Side-chain substitutions in a minibinder against a restriction endonuclease domain

The target is a restriction endonuclease domain-containing protein from Oscillatoriaceae.

Target sequence: MLFVAVDLYIRTTKGNYRSGTELFSRVPYVYEKLKVKDDRFWVIEVCHYAKSSLNSDRDPVASVLVLRY

Starting minibinder: MSERQEILRIAKLLLLVALAFQEEDEESWSPEFRRIKARAERYANRHSADTIERRLRRALPPEASDLIDAIMATVRRIKAEARRHQ

Backbone model:
Amino acid sequence: MLFVAVDLYIRTTKGNYRSGTELFSRVPYVYEKLKVKDDRFWVIEVCHYAKSSLNSDRDPVASVLVLRY
Amino acid sequence: MSERQEILRIAKLLLLVALAFQEEDEESWSPEFRRIKARAERYANRHSADTIERRLRRALPPEASDLIDAIMATVRRIKAEARRHQ
Repeated sequence: MLFVAVDLYIRTTKGNYRSGTELFSRVPYVYEKLKVKDDRFWVIEVCHYAKSSLNSDRDPVASVLVLRY
Repeated sequence: MSERQEILRIAKLLLLVALAFQEEDEESWSPEFRRIKARAERYANRHSADTIERRLRRALPPEASDLIDAIMATVRRIKAEARRHQ
């Protein structure tokens, strides 16, 4: 099974903070639930990166903005 | 703006209001978050909970039922808090 790298940003009351890069089987959809280690999130935004913006095949292909619940 | 477009935009804002219940140090909230919360609360207080839920279920697929439940919990809490401030 192939995985894609996705940048994870967490929305807080103070703003958005980059949490890191995670591997998923595909880019998550908006309003999907994610589990990363012991944390649970709702996806509230997805931003797909254009291939022209990528430096390597291992680069993240998208970012997701998530809300811890 | 159509009813569907409005409820889809508001759904995200309402979901974000749940952060106010988790991160209760209001002094640390950004001005942007305060505006989001105010806008979401105005909508939640302008419409009945039943109307909001009906609009959400029309605009979102059946797979979003858990999300809709989470949004409606936030709506009900907003309305309960509004009653306390009179």

All structures and binding effects described here are predicted by computation; none is measured in a laboratory.

Mutant 1. E23L/F33E alters the starting design, which serves as the reference until a mutant improves on it. Binder E23, in helix 1, touches target T12 and hydrogen-bonds to target T13, while F33, in helix 2, rests against T13. The mutant versus the reference: predicted binding is far weaker. No reliable bound arrangement emerges. Leucine cannot make the glutamate's hydrogen bonds, and a charge replaces a nonpolar contact, so either substitution could be responsible.

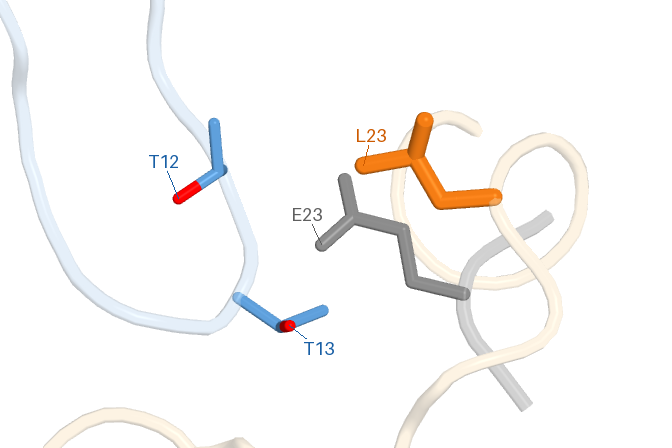
E23L near target T12 and T13, overlaid on the reference pose, with the old side chain gray, the new one orange and target residues blue. Throughout, dashed lines are the polar contacts of just the one model drawn; the discussion ignores those that don't recur across predictions.

Mutant 2. L16Y/F33M/I36W changes binder L16 in helix 1, which lies against target R11, and helix 2 residues F33 and I36, which respectively contact target T13 and graze R11. By the model's reckoning, this is a much weaker binder than the reference. Y16 hydrogen-bonds to R11 and reaches target I44 and L67, M33 keeps T13, and W36 meets R11. However, binder K12, L19 and Q22 lose contacts, suggesting that the added bulk displaces helix 1.

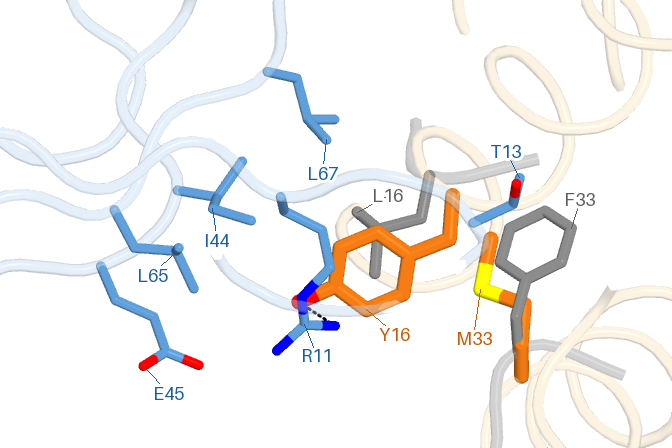
L16Y and F33M with target R11, T13, I44 and L67.

Mutant 3. I36V shortens a helix 2 residue that only brushes target R11. Following this substitution, predicted binding is reduced. V36 makes no lasting target contact, and binder L15 loses its packing against target W42. Isoleucine may help position the helices despite contributing little directly.

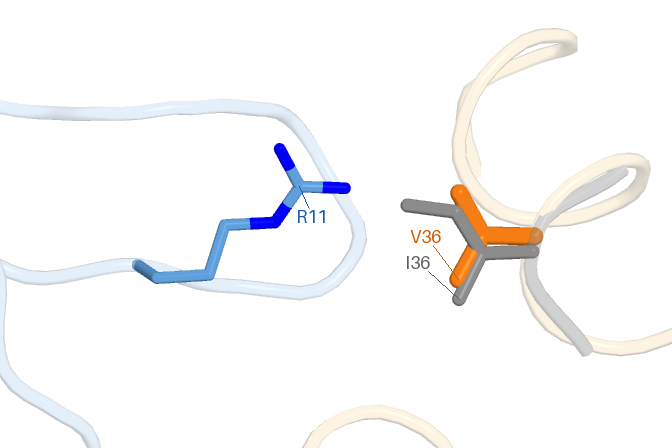
I36V beside target R11.

Mutant 4. L8I/L19K changes helix 1 at L8, which has no persistent target contact, and at L19, which nestles against target R11, T12 and L67. The expected effect on affinity is strongly detrimental. The model cannot place the binder with confidence. A lysine between a leucine and a like-charged arginine is a plausible cause, although L8I is not tested separately.

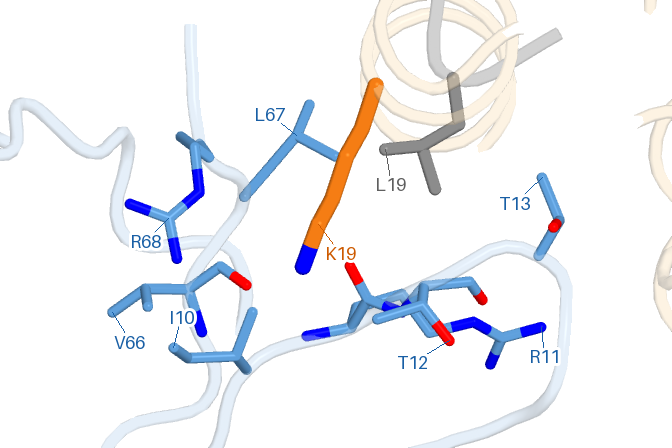
L19K overlaid on the reference pose, near target R11, T12 and L67.

Mutant 5. L15F enlarges a helix 1 residue seated against target W42 and L67. When it is introduced, predicted binding declines sharply. F15 keeps these partners and adds target Y69. Binder L8 and K12 reach target Y31, but K12 loses its salt bridge to target E45 and L19 leaves target R11. The ring probably fits this hydrophobic site less well than leucine, despite touching more of it.

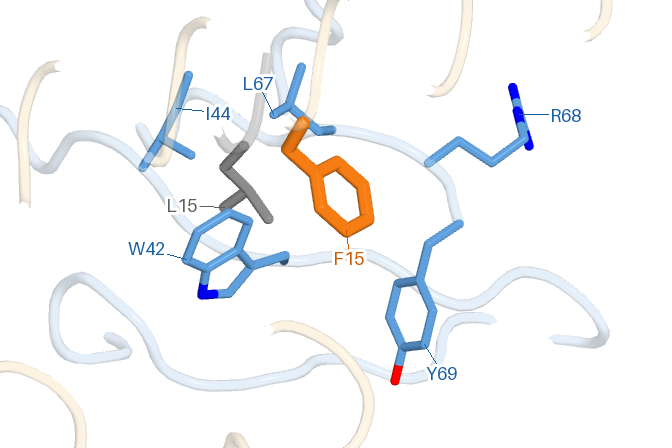
L15F among target W42, L67 and Y69.

Mutant 6. F33L replaces the helix 2 ring that rests on target T13. Against the reference, the mutant is predicted to bind more tightly, and it becomes the new reference. L33 still touches T13, but the pose shifts: binder L8 settles against target Y31 and W42, and binder A11 against W42. The smaller side chain may let helix 1 sit better on these aromatic rings. The contacts with target E45 and between binder L19 and target R11 disappear here too, so their loss alone is unlikely to explain mutant 5.

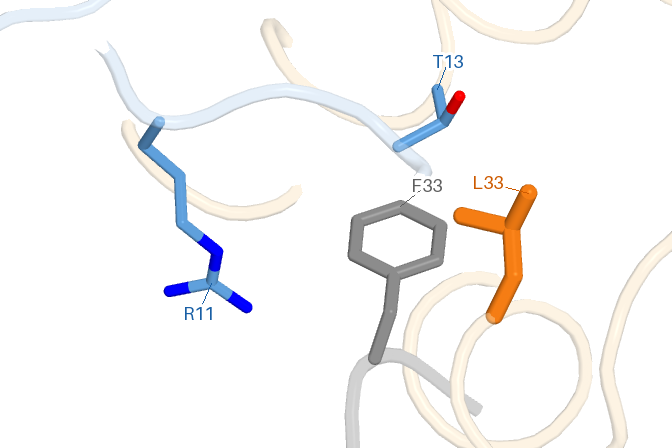
F33L with target R11 and T13.

Mutant 7. L16W/E32Y/L67Q alters binder L16, now against target R11 and L67; E32 in helix 2, salt-bridged to R11; and the binder's own L67 in helix 4, against target W42 and Y69. The model rates it a far weaker binder than the reference and finds no dependable pose. Crowding at position 16, loss of the charge pair and a polar amide against aromatic rings could each contribute.

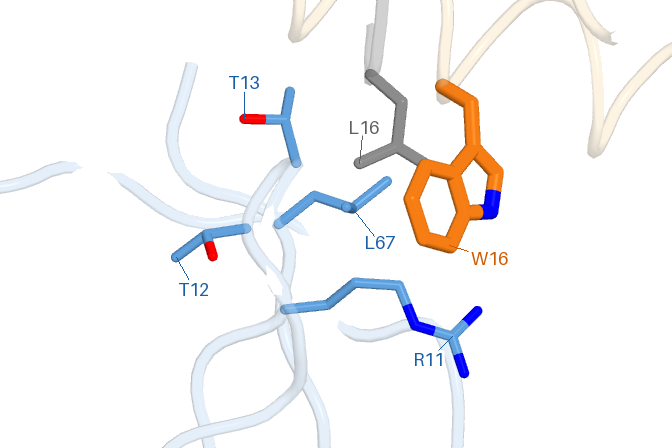
L16W with target R11, T12, T13 and L67.

Mutant 8. W29Y/S30A changes the loop after helix 1, where neither residue holds a consistent target contact in the reference. Following these substitutions, predicted binding is greatly reduced, and the docking is uncertain. Lost contacts do not explain this. Serine just before a helix often caps it, so S30A might unsettle helix 2.

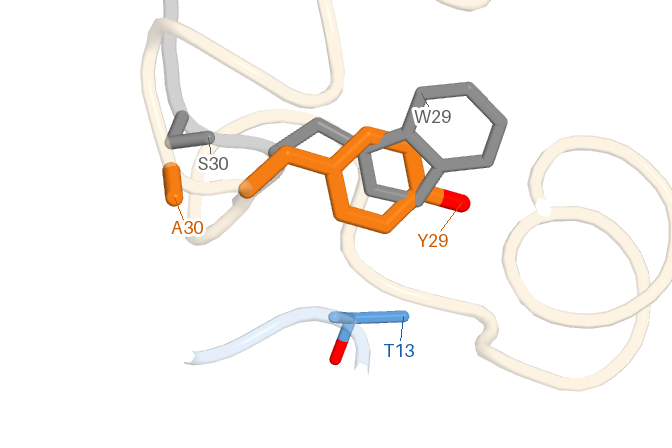
S30A and W29Y overlaid on the reference pose, near target T13.

Mutant 9. L16V/E24M/L67M replaces binder L16, against target R11 and L67; loop residue E24, hydrogen-bonded to target T13 and salt-bridged to target K14; and binder L67, against target W42 and Y69. The computed effect on affinity is severely detrimental, with no convincing complex. Methionine cannot reproduce the glutamate's polar interactions, and both leucine sites change shape, so the cause remains unassigned.

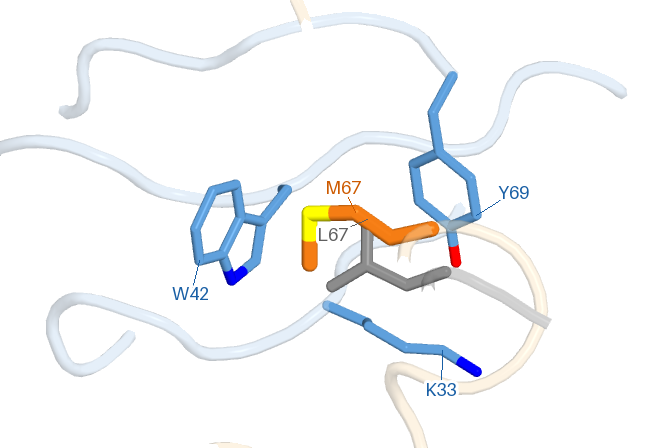
L67M overlaid on the reference pose, with target K33, W42 and Y69.

Mutant 10. L8K/S28G/T51D changes binder L8, which lies on target Y31 and W42, together with loop residue S28 and helix 3 residue T51, neither in regular contact with the target. When these enter the reference, predicted binding falls steeply. No pose is well supported. Putting a charge into the aromatic patch is the most direct explanation, although the other substitutions could disturb the binder's fold.

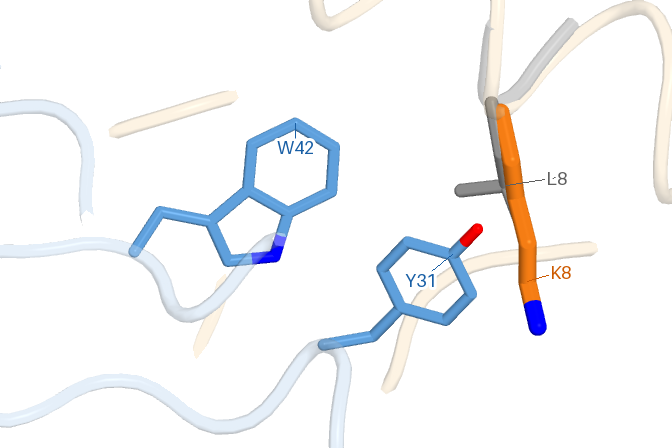
L8K overlaid on the reference pose, beside target Y31 and W42.

Mutant 11. Q22E/P61L/A64P changes Q22 in helix 1 and loop residue P61, neither steadily touching the target now, and A64 in helix 4, which skims target K33. The mutant versus the reference: predicted binding is tighter, and all three substitutions carry forward. E22 and L61 make no lasting target contacts. P64 presses against K33 and binder A70 meets target Y69, while a backbone hydrogen bond from binder E63 to K33 is lost. Proline may stiffen the start of helix 4 usefully, but its contribution is not isolated.

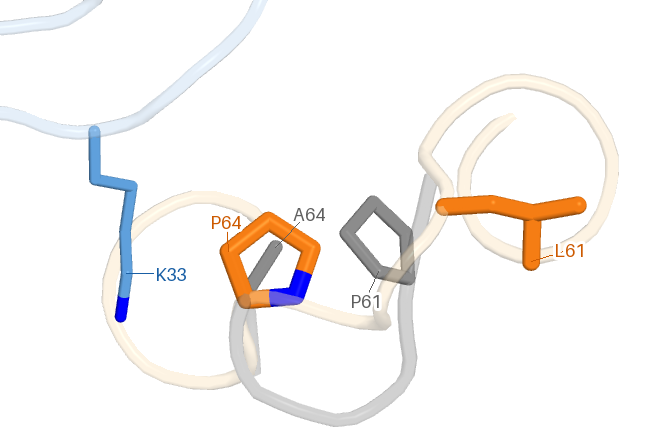
A64P and P61L near target K33.

Mutant 12. L8V/E24Y/I36R alters binder L8, on target Y31 and W42; E24, paired with target K14; and I36, at the fringe of target R11. By the model's reckoning, it binds much more weakly than the reference. V8 retains only Y31, and neither Y24 nor R36 engages the target steadily. New contacts from binder L16 and W29 to target T12 and T13, respectively, apparently cannot offset the lost aromatic contact and salt bridge.

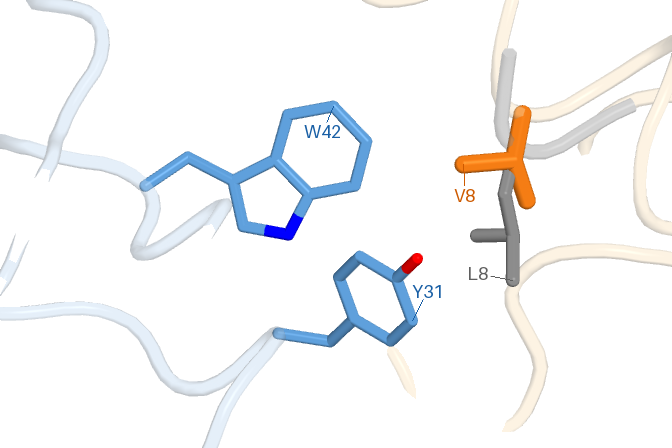
L8V with target Y31 and W42.

Mutant 13. L16G removes the helix 1 side chain lying against target R11 and L67. Following this substitution, predicted binding is greatly reduced. G16 keeps neither contact. Glycine probably leaves a gap at the interface and may also loosen the helix.

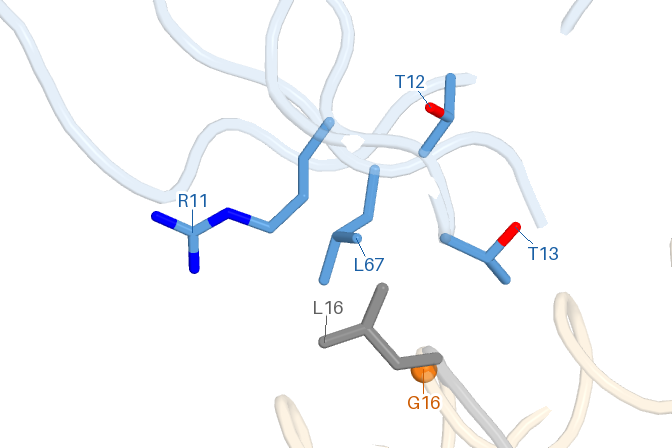
L16G with target R11, T12, T13 and L67.

Mutant 14. E23D/P64G/L67I changes binder E23, hydrogen-bonded to target T13; P64, against target K33; and binder L67, against target W42 and Y69. The expected effect on affinity is strongly detrimental, and the binder's placement is unresolved. Aspartate has a shorter reach, glycine adds flexibility, and isoleucine branches closer to the backbone; any of these could spoil the fit.

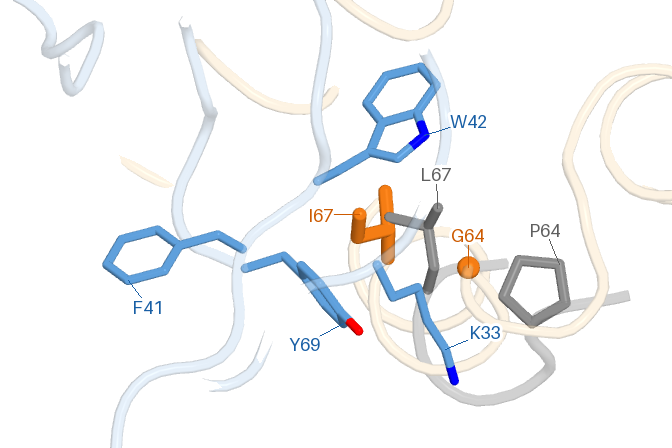
L67I and P64G overlaid on the reference pose, with target K33, W42 and Y69.

Mutant 15. R4E/K12R changes helix 1 at R4, which grazes target Y31, and K12, which lies along target Y31, W42 and I44. When the pair is introduced, predicted binding declines. E4 has no stable contact. R12 keeps I44 and forms a salt bridge with target E45 but leaves both rings, and binder L8 also loses W42. The aromatic packing seems worth more than the charge pair, although R4E may share responsibility.

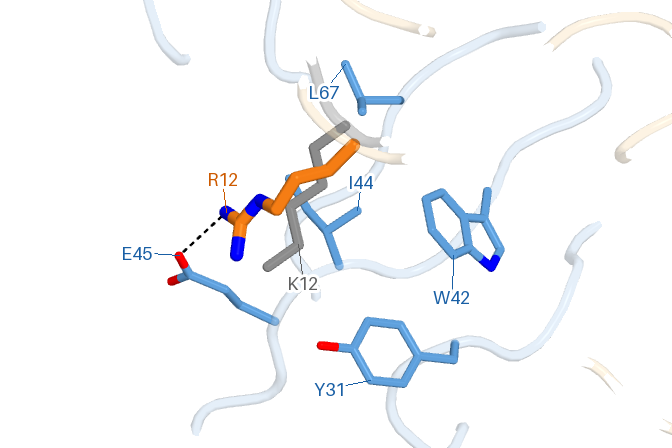
K12R among target Y31, W42, I44, E45 and L67.

Mutant 16. A18R/W29Y replaces A18 in helix 1 and loop residue W29, neither in sustained contact with the target. Compared with the reference, the mutant is predicted to bind more tightly, and both substitutions are kept. R18 just reaches target Y69, and Y29 makes no steady contact, so the interface offers little explanation. Tyrosine's acceptance here points toward S30A as the difficulty in mutant 8, though the backgrounds differ.

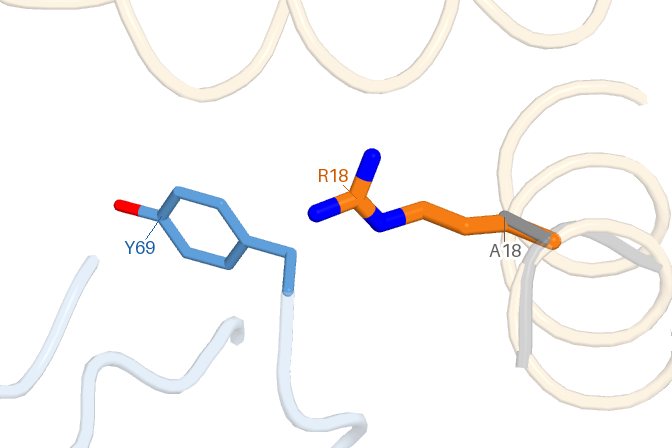
A18R beside target Y69.

The best design is mutant 16, which carries A18R/Q22E/W29Y/F33L/P61L/A64P. It has a confidently modelled interface and is predicted to bind far more strongly than the starting design.

Final sequence: MSERQEILRIAKLLLLVRLAFEEEDEESYSPELRRIKARAERYANRHSADTIERRLRRALLPEPSDLIDAIMATVRRIKAEARRHQ

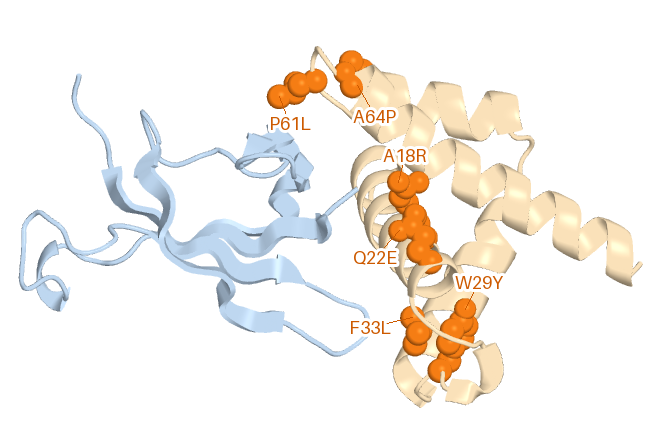
The final complex, with the target pale blue, the binder pale orange and side chains that differ from the start as orange spheres.

The predictions favor a binder that covers the target's hydrophobic strand surface, formed by Y31, W42, I44 and L67 and adjoined by Y69, with moderately sized aliphatic side chains. Binder leucines 8, 15, 16, 60 and 67 carry this packing, helped by alanines 11 and 70. Binder K12 suits the same surface, laying its long chain across it and hydrogen-bonding to target Y31. At the edges, leucine is preferred to phenylalanine at binder position 33, against target T13, and an acidic D66 pairs with target K33 and R40 while hydrogen-bonding to Y69.

Single substitutions argue against phenylalanine at binder position 15, glycine at 16 and valine at 36. Combined substitutions suggest, less firmly, avoiding lysine at 8 or 19, large rings at 16, and replacement of binder E23, E24, S30 or L67. Added contacts or a new salt bridge are not enough to improve predicted affinity; the favored designs keep helices 1 and 4 seated around target W42.